Point mutants of a nanobody designed against an addiction module antitoxin

Target, addiction module antitoxin: MESMKLLKTLMSIKRLCVKYEIRVLKEYKKNYKKLTLKEKDLVDEIVYRLSNNETLERKYKDHKLKGEFKELRECHVKPDLLLIYQKQDDKLILTCINIGSHSELF

Starting nanobody, numbered sequentially: EVQVVESGGGLVQPGGSLRLSCAASGFTSSSSPRIMAWYRQAPGNQHERVAIIFPNGSTNYPDSVKGRFTISRDNAKNTGYLQMNSLKSEDTAVYYCARIFFNGDLVEFITYWGQGTQVTVSS

Modelled complex:
């Protein structure tokens, strides 16, 4: 009885820490290394909040991409630093596709 | 050795205030947790995040504590705080500090937990 209660407590703590599994693509990893510490902090905040299924404020301009990339989303970590990502709610996976300026990505 | 230690809990009357502290040590500069959060758990309840602060200073609170609780930190002392005002009996719980950073090699957020500090709001 006490061991079952402890197990339920430990499982609850684990679920609160991480909701979505984070995956990163090669282009994201390459471009992330070029970011300043300040920029890394900003993108890490966004990725953390998205992985916890949080809604971002309007200033981040988070939206679905159109056309052939409609399964992907874009948000503005700052005015000219864009995060391209995919969030698969049915699989609980958050994939960081790419990061960079508008000209670098498009 | 990484250590996260909460302090400042205790017994307080309804309407009172407490300030919790979260001291951390043993981190390297490249793996230092730059995100900090406070969680609580009352007996029979699931854990609830009551505050989070990000490196840029932005914060978030659930409605149950918004306006009453304030998270802050002193980076020079590597210490975080939770100021709890207008305490209610419903705030009675064990409070845990979480120190969080992204490990790019493992591709995951790593969380270091303290052991908790008891807060009891009772007349």
């Amino acid at each position: 009885m006490e061991s079952m209660k402890l197990l339920k407590t430990l499982m609850s703590i684990k679920r609160l820490c991480v909701k979505y599994e984070i995956r990163v693509l090669k282009e994201y990893k390459k471009n992330y290394k070029k970011l300043t510490l300040k920029e890394k902090d900003l993108v890490d905040e966004i990725v953390y909040r998205l992985s916890n299924n949080e809604t971002l404020e309007r200033k981040y301009k988070d939206h679905k991409l159109k056309g052939e990339f409609k399964e992907l989303r874009e948000c503005h970590v700052k005015p000219d630093l864009l995060l391209i990502y995919q969030k698969q709610d049915d699989k609980l996976i958050l994939t960081c596709i790419n990061i960079g300026s508008h000209s670098e990505l498009f | 050795e990484v250590q996260v230690v909460e302090s400042g809990g205790g017994l307080v009357q309804p309407g009172g205030s407490l300030r919790l502290s979260c001291a951390a040590s043993g981190f390297t500069s490249s793996s230092s947790p730059r995100i900090m959060a406070w969680y609580r758990q009352a007996p029979g309840n699931q854990h609830e995040r009551v505050a989070i602060i990000f490196p840029n200073g932005s914060t978030n609170y659930p409605d149950s504590v918004k306006g009453r609780f304030t998270i802050s930190r002193d980076n020079a002392k590597n210490t975080g705080y939770l100021q709890m005002n207008s305490l209610k009996s419903e705030d009675t719980a064990v409070y845990y500090c979480a120190r969080i950073f992204f490990n790019g090699d493992l591709v995951e957020f790593i969380t270091y937990w303290g052991q908790g500090t008891q807060v009891t709001v009772s007349s």

All structures and binding effects described here were predicted by computation, and none was measured in the laboratory.

The first mutant carried Phe54→His in CDR2, where the phenylalanine lay against target Glu45, Tyr48 and Arg49. The mutation was computed to be unfavorable relative to the starting design. The mutant could not be placed reliably on the target, so its contacts were unknown, but the smaller, more polar ring may have covered this helical surface less well.

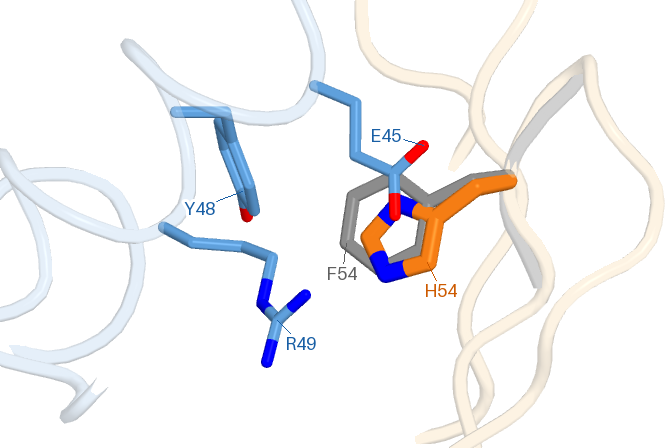
Phe54→His overlaid on the earlier pose, with the old side chain gray, the new one orange, and target Glu45, Tyr48 and Arg49 blue. Dashes in these pictures mark polar contacts in a single prediction; only those that persist from model to model count as bonds in the text.

Gly104→Val added a side chain in CDR3, where glycine only grazed target Lys29. The modelled interface improved greatly, and this mutant became the best design so far. Valine contacted target Lys29, Tyr32 and Lys33, probably burying the ring and the nonpolar lysine stems. The nanobody also shifted: its Pro55 and Asn56 settled against target Glu45, its Phe102 reached target Tyr32, and its framework Arg49 lost a salt bridge to target Glu54.

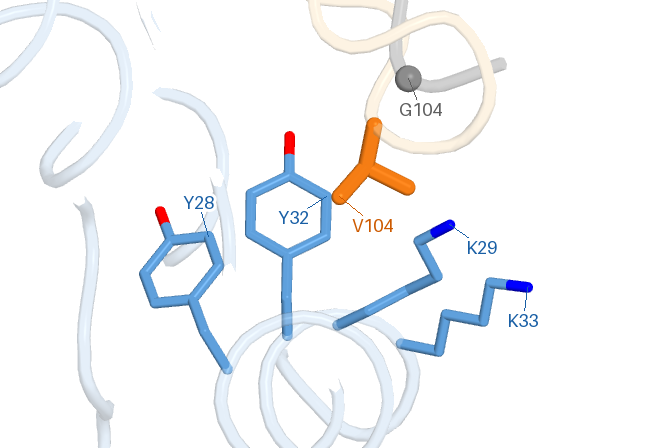
Gly104→Val beside target Tyr28, Lys29, Tyr32 and Lys33.

On the Val104 background, Asp105→Gly removed a CDR3 carboxylate that paired with target Lys33. It was predicted to destabilize the complex severely. Glycine scarcely reached target Lys29, and the packing recently gained by nanobody Pro55, Asn56 and Phe102 disappeared. The missing salt bridge was the likely cause, perhaps compounded by a looser loop.

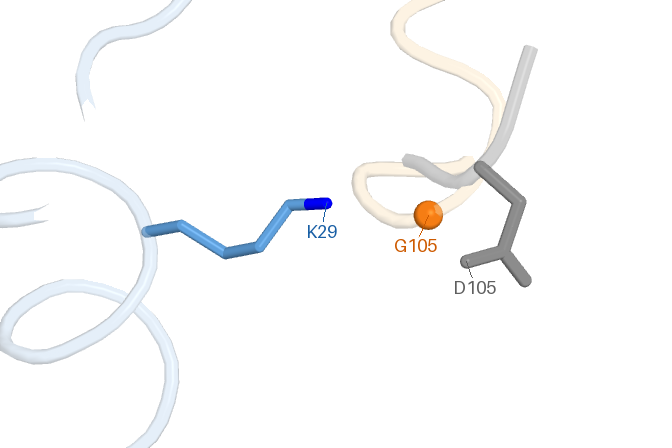
Asp105→Gly near target Lys29, with the earlier nanobody overlaid on the new pose.

Val104→Thr introduced a hydroxyl where valine touched target Lys29, Tyr32 and Lys33. The modelled interface deteriorated sharply. In a shifted pose, threonine retained only the Tyr32 contact. Because the two side chains are similar in shape, the result suggested that this site needed nonpolar surface as well as bulk.

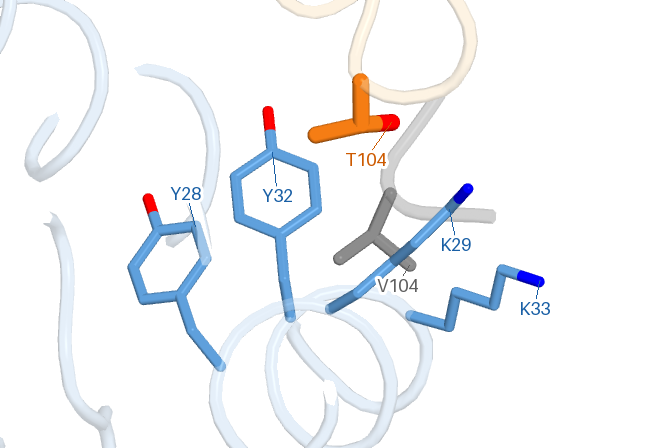
Val104→Thr with target Tyr28, Lys29, Tyr32 and Lys33.

Phe102→His altered a CDR3 ring that sat among target Ile22, Tyr32 and Asp44. This was computed to be highly unfavorable. The pose moved, and histidine hydrogen-bonded to Asp44 and stayed against Tyr32 but lost Ile22. The new polar bond apparently could not make up for the hydrophobic packing given up.

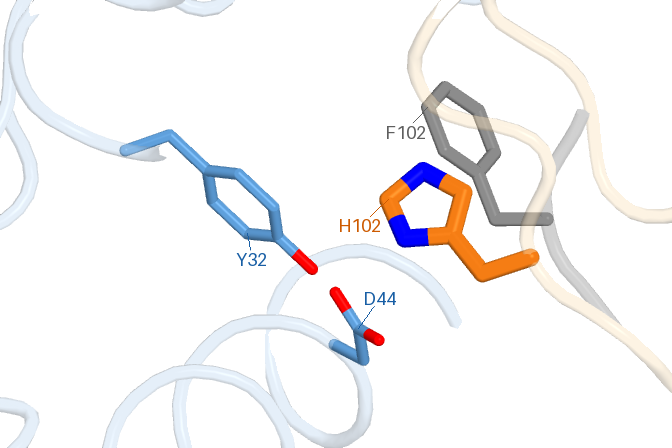
Phe102→His near target Tyr32 and Asp44, with the earlier nanobody overlaid on the new pose.

Phe54→Gly deleted the side chain covering target Glu45, Tyr48 and Arg49. The mutation was predicted to destabilize the complex. Glycine only brushed Glu45, and nanobody Asn56 lost its hydrogen bond to that residue. Nanobody Ile35 moved from target Tyr48 to Asp44 and Glu45, while framework Tyr39 hydrogen-bonded to Tyr48, possibly compensating in part.

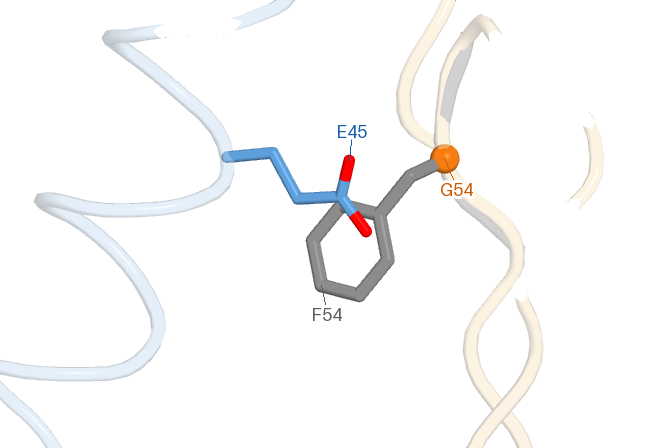
Phe54→Gly near target Glu45, with the earlier nanobody overlaid on the new pose.

Phe54→Asn put a small amide in place of the same ring over target Glu45, Tyr48 and Arg49. Here the modelled interface deteriorated greatly. Asparagine touched only Glu45, consistent with a need for aromatic coverage, although the contacts did not fully explain why it fared worse than glycine.

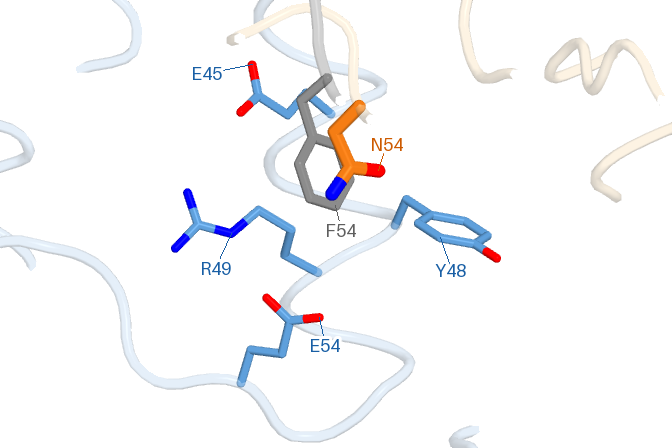
Phe54→Asn with target Glu45, Tyr48, Arg49 and Glu54.

In CDR1, Ile35→Gly removed a side chain that rested on target Tyr48. The computed effect was unfavorable. Glycine made no stable target contact, and new framework interactions with target Ile13, Tyr48 and Glu54 did not offset the change. Isoleucine may have helped both to bury the tyrosine and to support the neighboring loops.

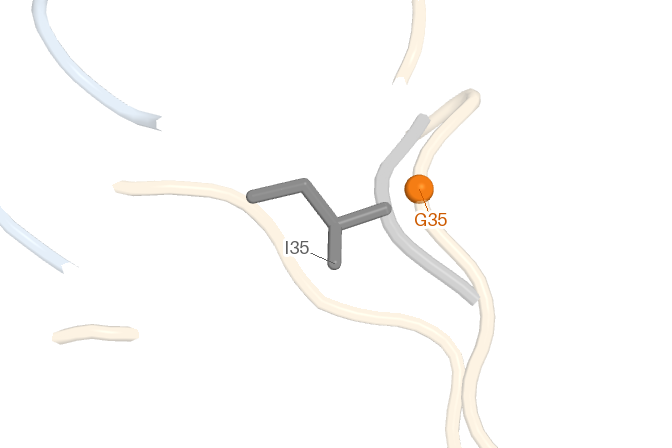
Ile35→Gly, with the earlier nanobody overlaid on the new pose and no target residue near enough to draw.

Phe109→Tyr added a hydroxyl to the CDR3 ring lodged among target Ile22, Asp44, Val47 and Tyr48. Predicted stability was essentially unchanged, and phenylalanine was retained. Tyrosine still packed against Ile22, Val47 and Tyr48 and hydrogen-bonded to the backbone of Asp44 and Tyr48. Those bonds may have just repaid the cost of taking the hydroxyl out of water.

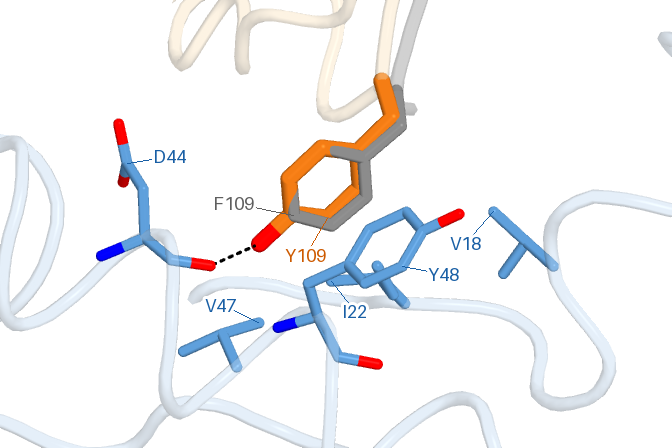
Phe109→Tyr among target Ile22, Asp44, Val47 and Tyr48, with the earlier nanobody overlaid on the new pose.

Phe102→Tyr made the same substitution in the ring touching target Ile22, Tyr32 and Asp44. It was predicted to be strongly destabilizing. Like histidine, tyrosine kept Tyr32 and Asp44 but lost Ile22, and nanobody Val104 also separated from target Lys33. Both results at this position pointed to a preference for a wholly nonpolar ring.

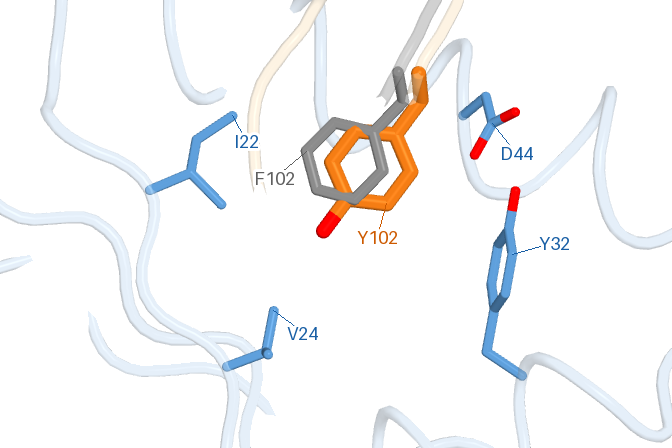
Phe102→Tyr among target Ile22, Val24, Tyr32 and Asp44, with the earlier nanobody overlaid on the new pose.

Val107→Leu enlarged a CDR3 residue facing the target strand at Ile22, Arg23 and Val24. A large deterioration of the modelled interface followed. Leucine contacted only Val24, and nanobody Val104 lost target Lys33. The longer side chain probably held the loop away from the strand.

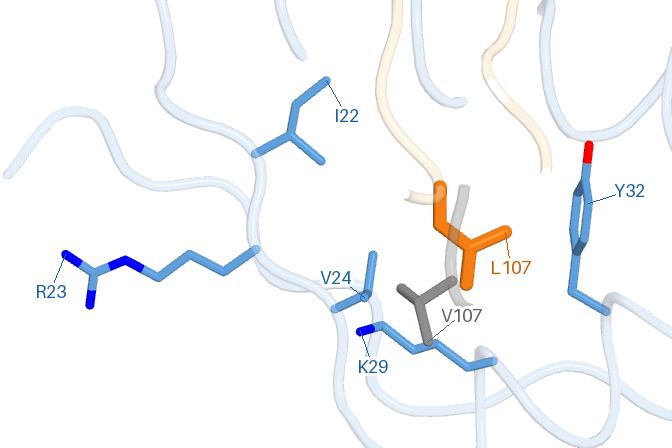
Val107→Leu with target Ile22, Arg23, Val24, Lys29 and Tyr32.

Val107→Ala trimmed the same side chain against target Ile22, Arg23 and Val24. This was computed to be highly favorable, and Ala107 joined Val104 in the best design so far. Alanine preserved the strand contacts, and nanobody Arg34 gained target Leu37, although nanobody Pro55 and Asn56 no longer packed against target Glu45. Together with the leucine result, this suggested a tight space best suited to a methyl group.

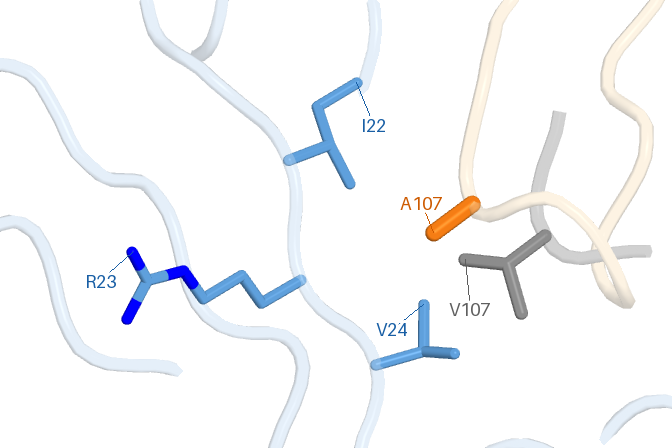
Val107→Ala against target Ile22, Arg23 and Val24.

On that background, Phe54→Lys placed a positive charge where the ring met target Glu45, Tyr48 and Arg49. The complex was predicted to be much less stable. Lysine formed a salt bridge with target Glu54 but lay close to the positive target Arg49, and in the shifted pose nanobody Ser58 lost its hydrogen bond to target Glu45. Repulsion and lost ring packing probably outweighed the new ion pair.

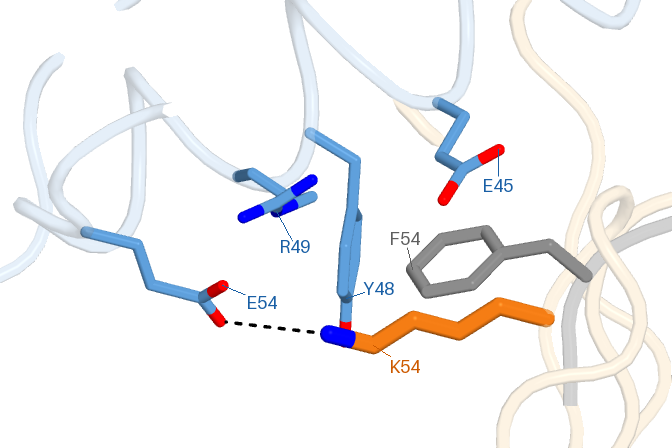
Phe54→Lys with target Glu45, Tyr48, Arg49 and Glu54.

Pro55→Gly replaced a CDR2 proline that leaned on target Asp41. The modelled interface improved, and the mutation was carried forward with Val104 and Ala107. Glycine hardly contacted Asp41 and nanobody Arg34 lost its packing there, but nanobody Asn56 gained contact with target Leu42. A freer backbone may have let the loop settle better, though the contacts gave only a partial explanation.

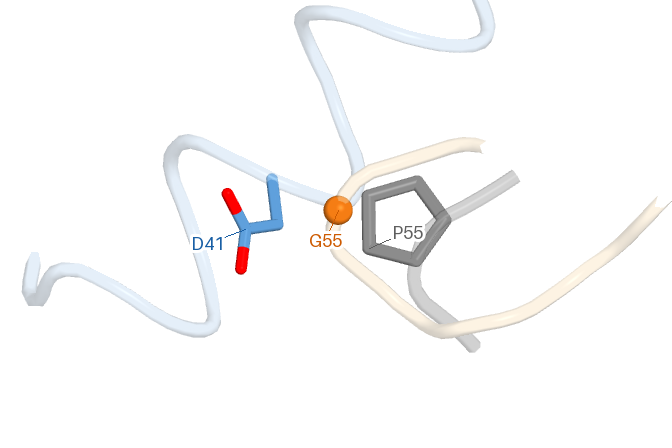
Pro55→Gly beside target Asp41.

Asn56→Gln lengthened the adjacent CDR2 amide, which touched target Leu42 and hydrogen-bonded to target Glu45. The change was computed to be neutral and was not kept. Glutamine lay against target Lys38, Asp41 and Leu42 and bonded to Asp41 instead, apparently an even exchange of one acidic partner for another.

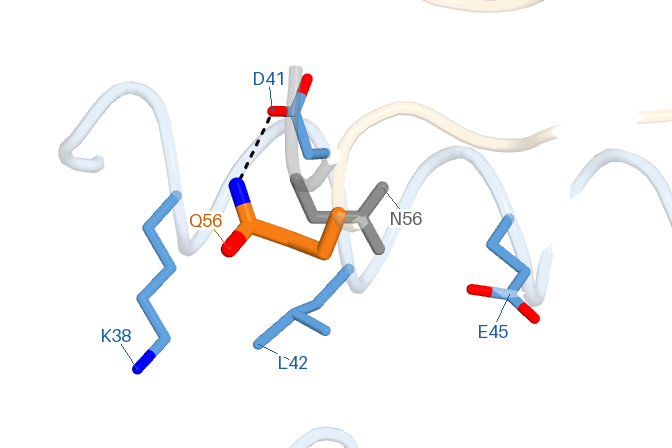
Asn56→Gln with target Lys38, Asp41, Leu42 and Glu45.

Phe109→Ala removed the ring seated among target Ile22, Asp44, Val47 and Tyr48. The predicted destabilization was large. Alanine reached only Tyr48, the pose changed, and nanobody Phe102 came away from target Tyr32. The ring seemed to anchor CDR3 by bridging the target's strand and helix, a role that tyrosine could also fill.

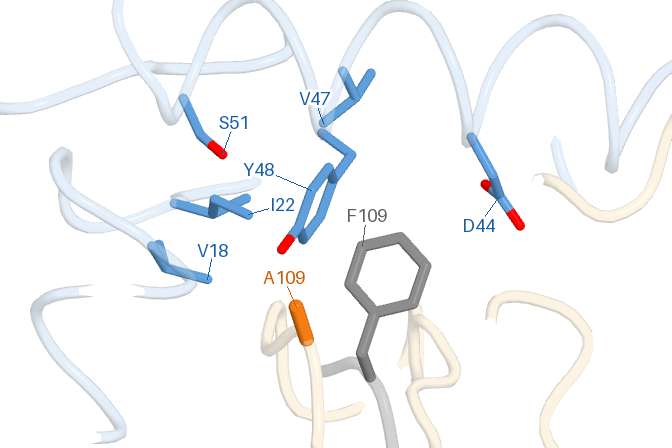
Phe109→Ala among target Val18, Ile22, Asp44, Val47, Tyr48 and Ser51.

Phe54→Tyr added a hydroxyl to the ring lying across target Glu45, Tyr48 and Arg49. The modelled interface neither improved nor deteriorated appreciably, so phenylalanine stayed. Tyrosine made the same contacts, supporting the inference that a six-membered aromatic ring was what mattered here.

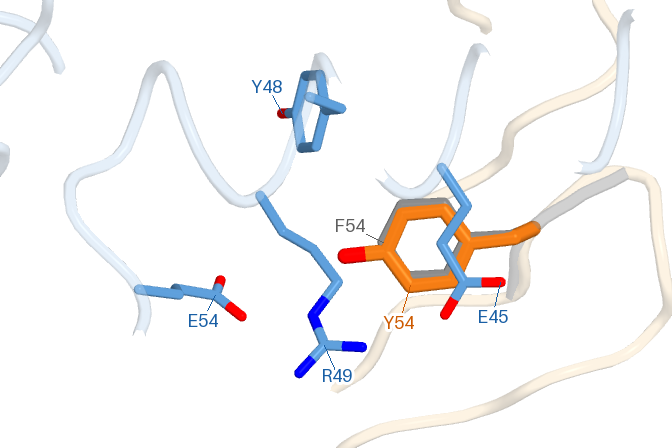
Phe54→Tyr near target Glu45, Tyr48, Arg49 and Glu54, with the earlier nanobody overlaid on the new pose.

Ser58→Phe replaced a CDR2 serine that hydrogen-bonded to target Glu45. It had little computed effect and was not adopted. The ring rested against target Glu45 and Arg49, and this packing presumably balanced the lost hydrogen bond.

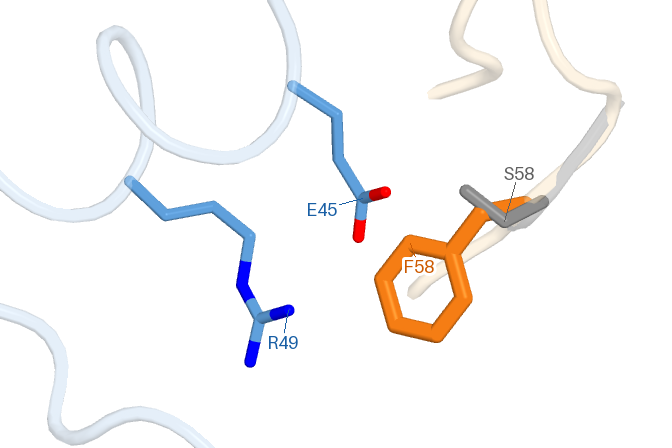
Ser58→Phe near target Glu45 and Arg49, with the earlier nanobody overlaid on the new pose.

The best design overall was Pro55→Gly/Gly104→Val/Val107→Ala. Its interface was modelled with confidence and was computed to be far more favorable than that of the starting nanobody.

Final sequence: EVQVVESGGGLVQPGGSLRLSCAASGFTSSSSPRIMAWYRQAPGNQHERVAIIFGNGSTNYPDSVKGRFTISRDNAKNTGYLQMNSLKSEDTAVYYCARIFFNVDLAEFITYWGQGTQVTVSS

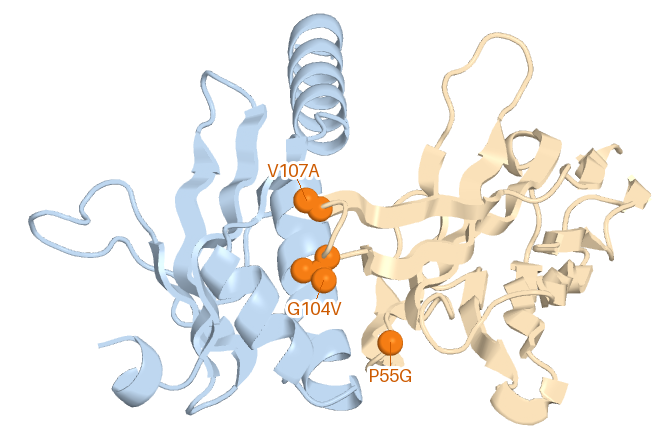
The final complex, with the target pale blue, the nanobody pale orange and the side chains that differ from the start as orange spheres.

Overall, the predictions favored a closely fitted, largely nonpolar CDR3. This meant phenylalanine at 102 to reach target Ile22 and Tyr32, valine at 104 against target Tyr28, Lys29, Tyr32 and Lys33, a small alanine at 107 on the strand, and phenylalanine or tyrosine at 109 between strand and helix. Nanobody Asp105 supplied a complementary charge for target Lys33. Outside CDR3, the predictions favored phenylalanine or tyrosine at 54 over target Glu45, Tyr48 and Arg49, glycine over proline at 55, and isoleucine over glycine at 35, while positions 56 and 58 each tolerated the alternative tried. In the final model, nanobody Ile52 and Ile100 also touched target Tyr48, and nanobody Arg34 and Arg49 paired with target Asp41 and Glu54, respectively, but these positions were not varied.

The predictions disfavored added polarity at 102 or 104, extra bulk at 107, removal of the acid at 105, loss of the large ring at 54 or 109, and a positive charge beside target Arg49. Where a key ring lost its packing, a new hydrogen bond or salt bridge did not restore the predicted stability.